Scientist: What surface of the target does the binder cover?

Colleague: A mostly helical face of a putative microplusin from Ixodes, with a hydrophobic middle and charged side chains and loops around it.

Scientist: The binder is an antibody Fv, with a heavy chain (HC) and a light chain (LC), each numbered sequentially.

The target sequence: MKALLFTMTALLLCYSSVSLDYCELEYPDLHKWAVCVGLHSSVNLRTRILEVGKTLSCRNFLCTFGKFCLEGSPDMVLPVHFTAERIAELVTLWKECNLGN

The starting binder: VH: QVQLVQSGAEVKKPGASVKVSCKASGYTTTDSAISWVRQAPGQGIEWMGWILFKLDFPNYAQKVQGRVTMTTDRSTSTAYMDLRSLRSDDTAVYYCARDYYPFKKKSAAHFLMDVWGQGTTVTVSS VL: DVVMTQSPLSLPVTLGQPASISCRSSQSLQSRKGTTYLNWFQQRPGQSPRRLIYKGSNRDSGVPDRFSGSGSGTDFTLKISRVEAEDVGFYYCMQDFQFPPTFGGGTKVEIK

Predicted complex (target, then binder):
């Protein structure tokens, strides 16, 4: 409860200053995002994404991020599954993955 | 020079399995995936699935789901496609092709199936 | 799955003359940013496929300039301005807008 509330508060502050909206991506770019996160995430973040993906019956990150979009917007869904540190890494990867926009 | 070299031709009986290898060289293989496609005699090209080199993250076409396993060996830069419970309509030339995803590189996204292996003929006959 | 339909199935051509191959998709392959996710492949007799054109109209490295791709939305064309003997073989369009990638049925180009 306390850690979840803190994580949601930290995410709201981070999200207001940096846009992370992979749900607005068309499929080719969502595919690239999922692949890039799979290839370049830290072991800590990658392990957590794999754990969440298993609960969603997903075998890859494309499936996992796609199902997150069915749950809701990234600012509401990511804090349910990730710590603020992991979300900050996702924000960094969002910038670094260079989706060809 | 980017190169994909596949294992040699195979002749199999119905019900058997085949494992095709695809050795990659000339580029950073851990930034890539391998797509597997097949082409039956006189037929078009059918995509079978795809796997990331670094993470062993396969994704299979629905038509072959349950009969195929795709793996990689990063130490030898080799991808594998194992097709089980073979049927006569699995007779085809099987190709691997590279999907390349360079990190931090701007706007140069021409990555899907840009380099192909030479093909591996698999014949399934009774 | 996105259905890709090619025409003609067989295209006999005279050396030195132009050739044109059509490809139609069951849905638009154009992104909101204007990117076209349509590719063309050549397969010479006894060889593996080779990518000629990516993103609708971009020639791959080493592809002769007699090859050009055009079209948008759902209708696409591969043109060969002057056919040479080495152009004999099969040509395939492929979409990579939506998973899984899908290919057209192919067009056989042969010299009459």
């Amino acid at each position: 409860m306390k850690a979840l509330l803190f994580t949601m508060t930290a995410l709201l502050l981070c999200y207001s200053s940096v846009s992370l909206d992979y749900c607005e991506l068309e499929y080719p770019d969502l595919h690239k995002w999922a692949v890039c996160v799979g290839l370049h995430s830290s072991v800590n973040l990658r392990t957590r994404i794999l754990e969440v993906g298993k609960t969603l019956s997903c075998r890859n990150f494309l499936c996992t991020f796609g199902k997150f979009c069915l749950e809701g917007s990234p600012d509401m869904v990511l804090p349910v599954h990730f710590t603020a540190e992991r979300i900050a890494e996702l924000v960094t990867l969002w910038k670094e993955c260079n989706l060809g926009n | 020079q980017v190169q994909l070299v596949q294992s040699g031709a195979e002749v199999k009986k119905p019900g058997a399995s085949v494992k095709v290898s695809c050795k990659a060289s000339g580029y950073t293989t851990t930034d890539s995936a391998i797509s597997w496609v097949r082409q039956a005699p006189g037929q078009g090209i059918e995509w079978m699935g795809w796997i990331l080199f670094k993470l062993d993250f396969p994704n299979y076409a629905q038509k072959v789901q349950g009969r195929v396993t795709m793996t990689t060996d990063r130490s030898t830069s080799t991808a594998y496609m194992d097709l089980r419970s073979l049927r006569s309509d699995d007779t085809a030339v099987y190709y691997c092709a590279r999907d390349y995803y360079p990190f931090k590189k701007k706007s140069a996204a021409h990555f899907l199936m840009d380099v192909w292996g030479q093909g591996t003929t698999v014949t399934v006959s009774s | 799955d996105v259905v890709m339909t090619q025409s003609p199935l067989s295209l006999p051509v005279t050396l030195g003359q132009p050739a044109s191959i059509s490809c139609r998709s069951s849905q638009s392959l154009q992104s909101r940013k204007g990117t076209t996710y349509l590719n063309w492949f050549q397969q010479r007799p006894g060889q593996s496929p080779r990518r000629l054109i990516y993103k609708g109209s971009n020639r791959d490295s080493g592809v002769p300039d007699r090859f050009s791709g055009s079209g948008s939305g759902t209708d696409f064309t591969l043109k060969i301005s002057r056919v040479e003997a080495e152009d004999v073989g099969f040509y395939y369009c492929m979409q990579d807008f939506q998973f899984p990638p899908t290919f057209g049925g192919g067009t056989k180009v042969e010299i009459k």

Colleague: The structures are models, and every effect on binding is an estimate that no experiment has checked. We compare each step with the parent, the best design up to that point.

Scientist: What happens with HC Pro58 to Thr, in CDR-H2?

Colleague: It is predicted to stabilize the complex and becomes the parent. Proline only grazes target Arg59 and Asn60, whereas threonine makes a backbone hydrogen bond to Asn60. Proline lacks an amide hydrogen and restricts the backbone, so replacing it may help this loop meet the target's. LC Lys55 also gains a hydrogen bond to the backbone of target Asn101.

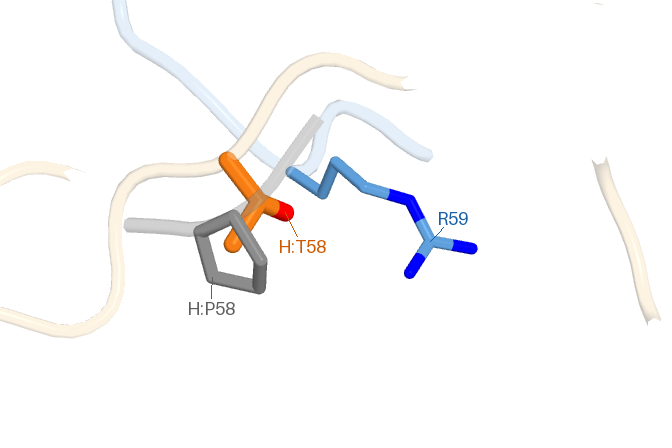
HC Pro58 to Thr beside target Arg59, with the old side chain gray, the new one orange and target residues blue. The close-ups each come from a single predicted structure, whose polar contacts are dashed; the discussion ignores those that don't recur across predictions.

Scientist: And LC Arg32 to Met with LC Tyr37 to Ala, both in CDR-L1?

Colleague: Predicted affinity is far lower, so the parent stays. Arginine forms a salt bridge with target Glu26 and a hydrogen bond to the backbone of target Glu24. Methionine loses both, keeping only the packing and backbone bond to Glu26. Alanine gives up tyrosine's contact with target Pro28. Either loss could matter.

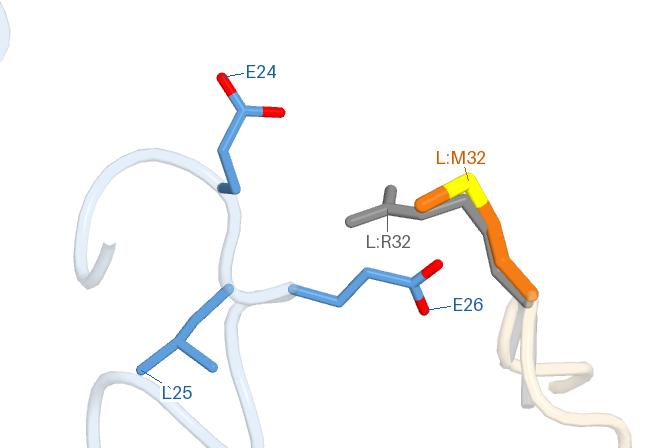
LC Arg32 to Met with target Glu24, Leu25 and Glu26.

Scientist: How about HC Asp31 to Tyr in CDR-H1, plus LC Ser31 to Met in CDR-L1?

Colleague: The pair ranks far lower and is dropped. The aspartate lies at the fringe of target Leu39 and His40, and the serine brushes target Glu26. Both replacements are bulkier, but the variant has no reliable modeled pose, so crowding is only a guess.

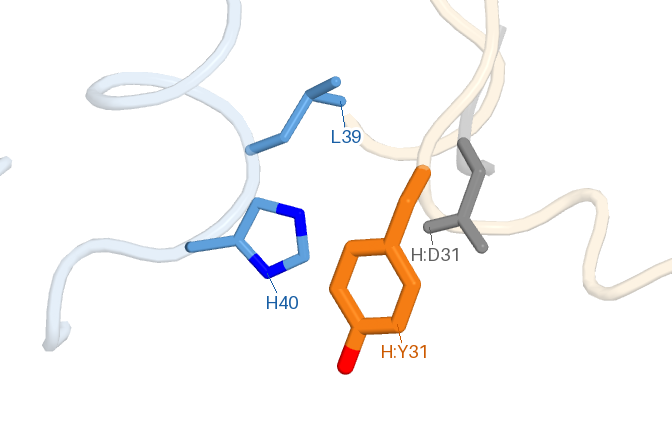
HC Asp31 to Tyr near target Leu39 and His40.

Scientist: What about HC Thr30 to Arg with LC Ser31 to Thr, in those same loops?

Colleague: The ranking hardly moves, and the parent stays. Arginine, like the threonine before it, only skims target Leu39. The new LC threonine packs against target Glu26, but LC Phe97 loses its contact there, so this may simply be an exchange.

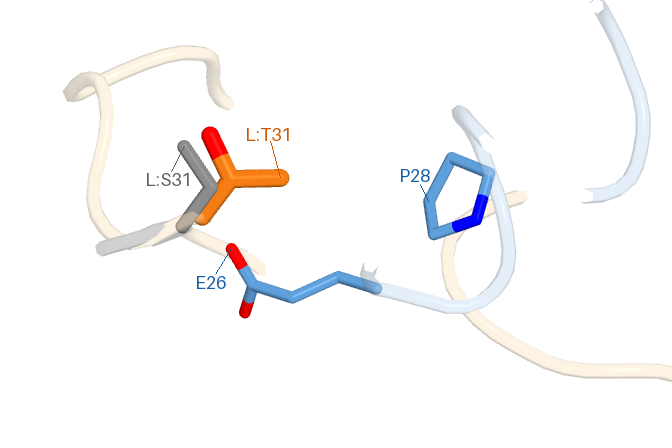
LC Ser31 to Thr beside target Glu26 and Pro28.

Scientist: In CDR-H3, what does HC Tyr101 to Phe do?

Colleague: The predicted effect is neutral, so tyrosine is retained. Removing the hydroxyl costs a hydrogen bond to target His31, while the ring still rests on target Val35 and Leu39. That hydrogen bond appears dispensable.

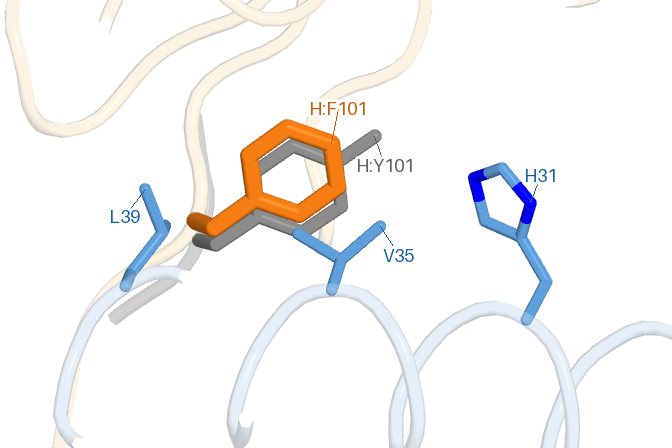
HC Tyr101 to Phe with target His31, Val35 and Leu39.

Scientist: And LC Phe99 to Gly, in CDR-L3?

Colleague: It ranks about level with the parent and is not adopted. The ring's packing against target Tyr27 all but disappears, while HC Thr58 gains a backbone bond with target Arg59 and HC Tyr101 settles against target His31. Either the ring contributes little or those adjustments compensate.

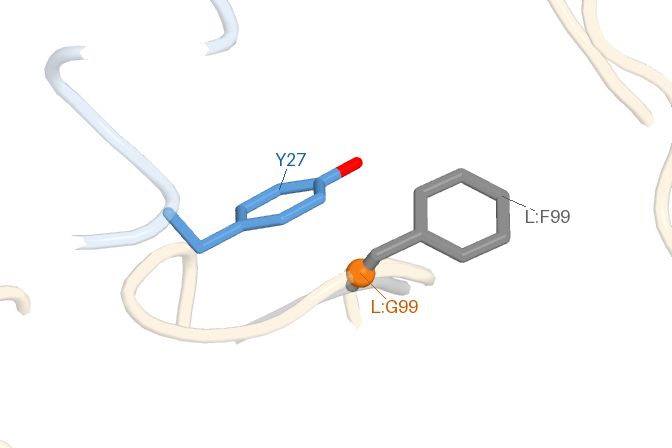
LC Phe99 to Gly beside target Tyr27.

Scientist: How does HC Asn59 to Pro fare in CDR-H2?

Colleague: It underperforms by a wide margin in silico and is discarded. Asparagine lightly touches target Tyr27, Asn60 and Leu62; proline makes no lasting contact, and HC Tyr101 loses its hydrogen bond to target His31. Those losses seem too small to explain it, so I suspect proline distorts the strand next to HC Thr58.

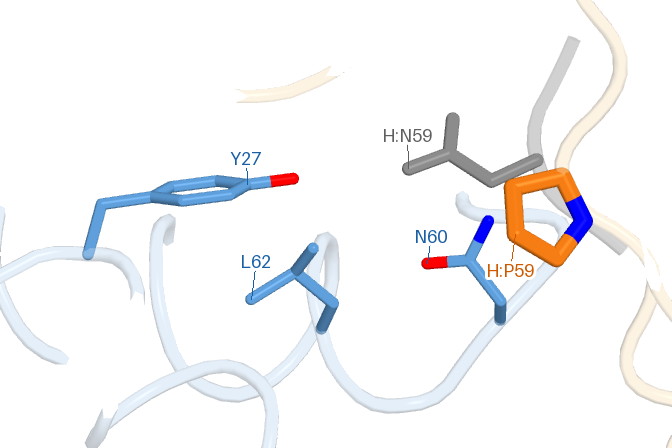
HC Asn59 to Pro with target Tyr27, Asn60 and Leu62.

Scientist: What about HC Tyr101 to Ser?

Colleague: The predicted effect is strongly negative, and the parent stands. No trustworthy pose emerges. Serine has a hydroxyl but no ring to cover target Val35 and Leu39. Since phenylalanine is tolerated, the large hydrophobic surface is probably what this position needs.

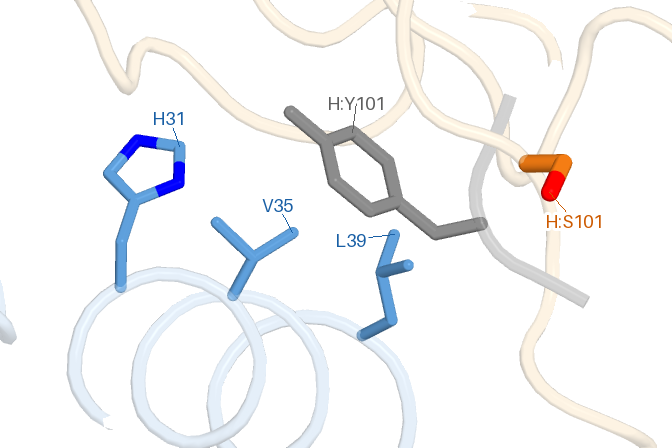
HC Tyr101 to Ser with target His31, Val35 and Leu39.

Scientist: And HC Ala109 to Asp in CDR-H3, with LC Thr35 to Ile in CDR-L1?

Colleague: Predicted affinity is higher, and both substitutions enter the parent. Alanine has no stable contact, whereas aspartate forms a salt bridge with target Lys32. Isoleucine loses threonine's faint touch on target Gly100. HC Thr58 also picks up the backbone bond with target Arg59. The charge pairing is a plausible cause, though this step cannot separate the substitutions.

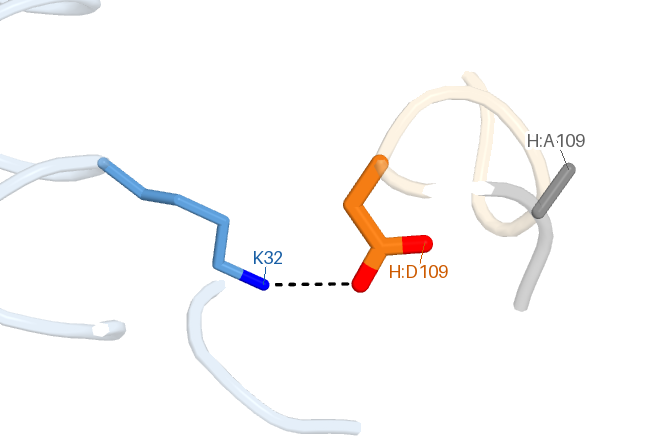
HC Ala109 to Asp beside target Lys32, with the old binder laid onto the new pose.

Scientist: What comes of HC Asp31 to Asn with HC Ser107 to Ile, the latter in CDR-H3?

Colleague: They make little predicted difference and are left out. Asparagine skims target Leu39 and His40 just as aspartate does, suggesting the charge is unimportant. Isoleucine just reaches target Asn98 and Asn101, where serine has no regular contact, while HC Phe103 slips off target Cys97.

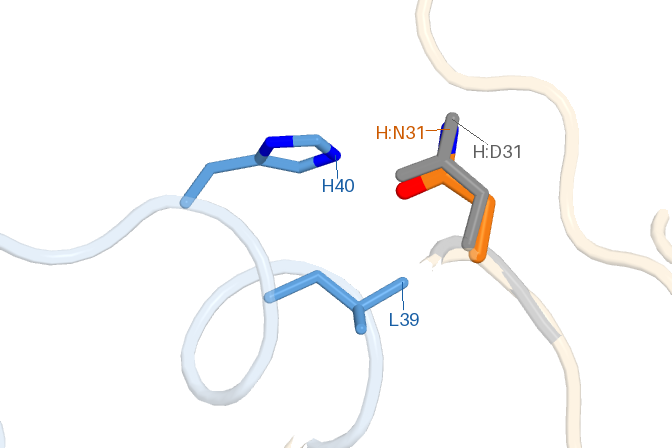
HC Asp31 to Asn near target Leu39 and His40.

Scientist: And HC Phe103 to Tyr in CDR-H3, with LC Phe99 to Val?

Colleague: That design ranks lower, so we keep the parent. Phenylalanine 103 sits against target Cys36, His40, Glu96 and Cys97. Tyrosine adds a hydrogen bond to Glu96 but loses Cys97. Valine still packs against target Tyr27. Since even glycine is tolerated at LC 99, I suspect the tyrosine: a new hydrogen bond need not repay disturbed packing.

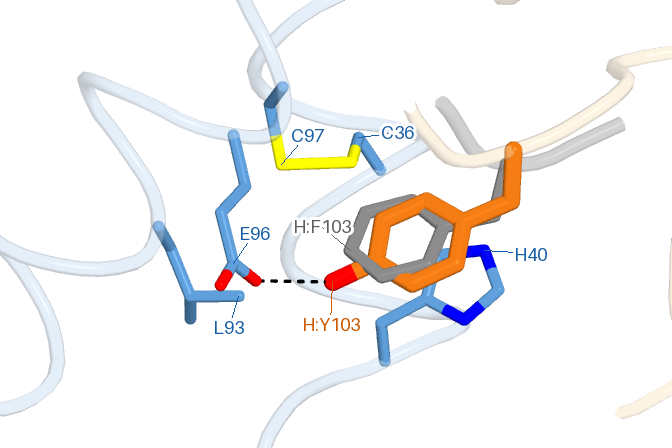
HC Phe103 to Tyr among target Cys36, His40, Leu93, Glu96 and Cys97.

Scientist: What about HC Thr58 to Ala with HC Tyr101 to Lys?

Colleague: The pair is predicted to destabilize the complex greatly and is set aside. With no dependable pose, the new contacts are unknown. Threonine's bonds to target Arg59 and Asn60 use its backbone, which alanine could in principle supply. Lysine replaces the ring over target His31, Val35 and Leu39 with a flexible, charged chain. Given the serine result, lysine is the likelier cause.

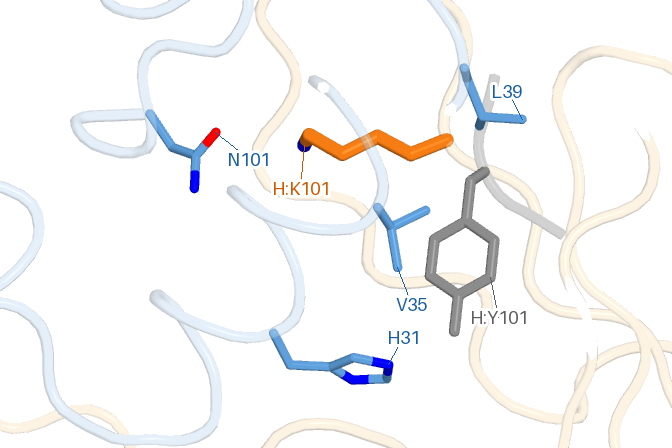
HC Tyr101 to Lys with target His31, Val35, Leu39 and Asn101.

Scientist: How about HC Lys105 to Pro in CDR-H3, with LC Phe99 to Gly?

Colleague: It underperforms in silico, leaving the parent in place. Lysine grazes target Asn98, while proline grazes target Lys32 instead, and glycine again gives up most contact with target Tyr27. Glycine alone is neutral in an earlier parent, which points toward the proline, perhaps through a change in loop shape.

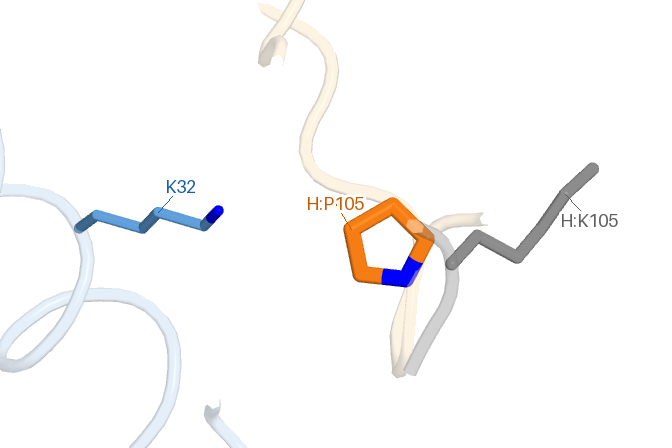
HC Lys105 to Pro near target Lys32.

Scientist: And HC Asp109 to Trp, with LC Phe97 to Met in CDR-L3?

Colleague: Predicted affinity is essentially unchanged, and neither is kept. Tryptophan trades the salt bridge for packing against target Lys32 and Cys36, while methionine covers target Glu26 and Pro28 as phenylalanine does. HC Lys104 loses its salt bridge with target Glu96, and HC Phe103 leaves target Cys97. The new packing may offset these losses, so HC 109 need not be acidic.

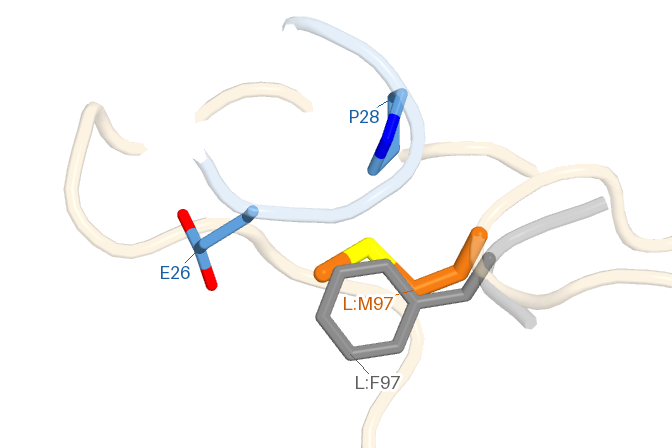
LC Phe97 to Met against target Glu26 and Pro28.

Scientist: What happens with HC Asp31 to Glu and LC Arg32 to Pro?

Colleague: They rank much lower, and the parent carries on. Glutamate remains peripheral to target Leu39 and His40. Proline still touches target Glu26 but loses arginine's salt bridge and hydrogen bonds. Salt bridges from LC Lys33 to target Asp29 and from HC Asp109 to target Lys32 also vanish. Both variants lacking this arginine fall sharply, which implicates it, although neither changes it alone.

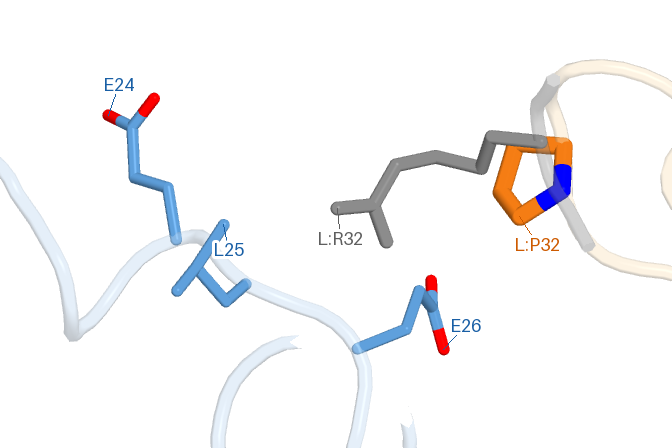
LC Arg32 to Pro with target Glu24, Leu25 and Glu26.

Scientist: And HC Lys106 to Gly with HC Leu112 to Pro, both in CDR-H3?

Colleague: The pair outperforms the parent in silico and replaces it. Lysine only brushes target Asn98, whereas glycine forms a backbone-to-backbone hydrogen bond with target Glu96. HC Ala108 gains packing against target Cys97, though HC Lys104 loses its salt bridge with Glu96. Neither leucine nor proline at HC 112 holds a contact. Glycine's freedom and proline's rigidity may reshape the loop, but their separate effects are unknown.

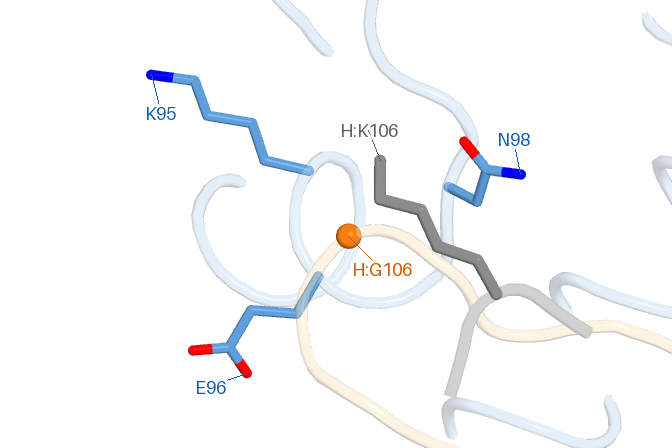
HC Lys106 to Gly near target Lys95, Glu96 and Asn98, with the old binder laid onto the new pose.

Scientist: What about HC Asp31 to Asn with LC Phe99 to Asp?

Colleague: The predicted effect is negligible, so the parent remains. Asparagine stays at the edge of target Leu39 and just reaches His40. Aspartate lies against target Tyr27 in place of the ring, and HC Trp50 loses contact with target Val35. LC 99 again looks permissive.

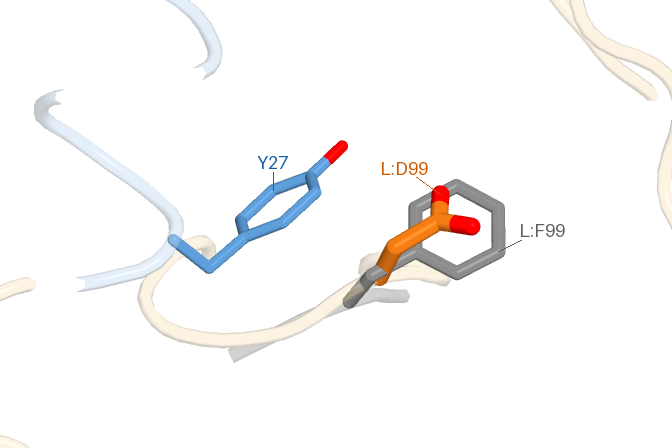
LC Phe99 to Asp beside target Tyr27.

Scientist: Which design is best overall?

Colleague: The one combining HC Pro58 to Thr, HC Lys106 to Gly, HC Ala109 to Asp, HC Leu112 to Pro and LC Thr35 to Ile. It ranks far higher than the start, with a confidently modeled interface.

Its sequence: VH: QVQLVQSGAEVKKPGASVKVSCKASGYTTTDSAISWVRQAPGQGIEWMGWILFKLDFTNYAQKVQGRVTMTTDRSTSTAYMDLRSLRSDDTAVYYCARDYYPFKKGSADHFPMDVWGQGTTVTVSS VL: DVVMTQSPLSLPVTLGQPASISCRSSQSLQSRKGITYLNWFQQRPGQSPRRLIYKGSNRDSGVPDRFSGSGSGTDFTLKISRVEAEDVGFYYCMQDFQFPPTFGGGTKVEIK

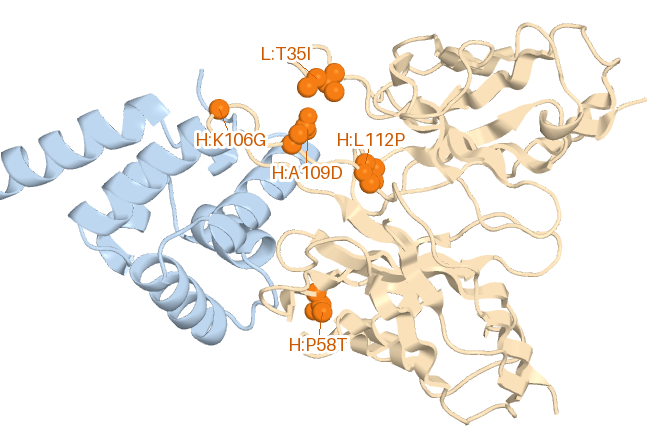
The whole final complex, with the target pale blue, the binder pale orange and side chains that differ from the start as orange spheres.

Scientist: So what does this target want from a binder?

Colleague: The predictions favor a hydrophobic center, with an aromatic ring at HC 101 over target His31 and Val35, and probably phenylalanine at HC 103 against target Cys36 and His40. HC Trp50, Leu52, Leu55 and Phe57 extend that packing, though no step tests them.

At the edges, they favor backbone hydrogen bonds from HC Thr58 to target Arg59 and Asn60, and from HC Gly106 to target Glu96. They also favor complementary charge: LC Arg32 pairs with target Glu26, LC Lys33 with target Asp29, and HC Lys105 with target Glu96 in the final model. The bridge from HC Asp109 to target Lys32 is less certain, since it is not among that model's main contacts.

LC 99 accepts varied side chains. The predictions argue against losing the ring at HC 101 or the arginine at LC 32, and against proline at HC 58, HC 59 and probably HC 105, where the binder's backbone approaches the target.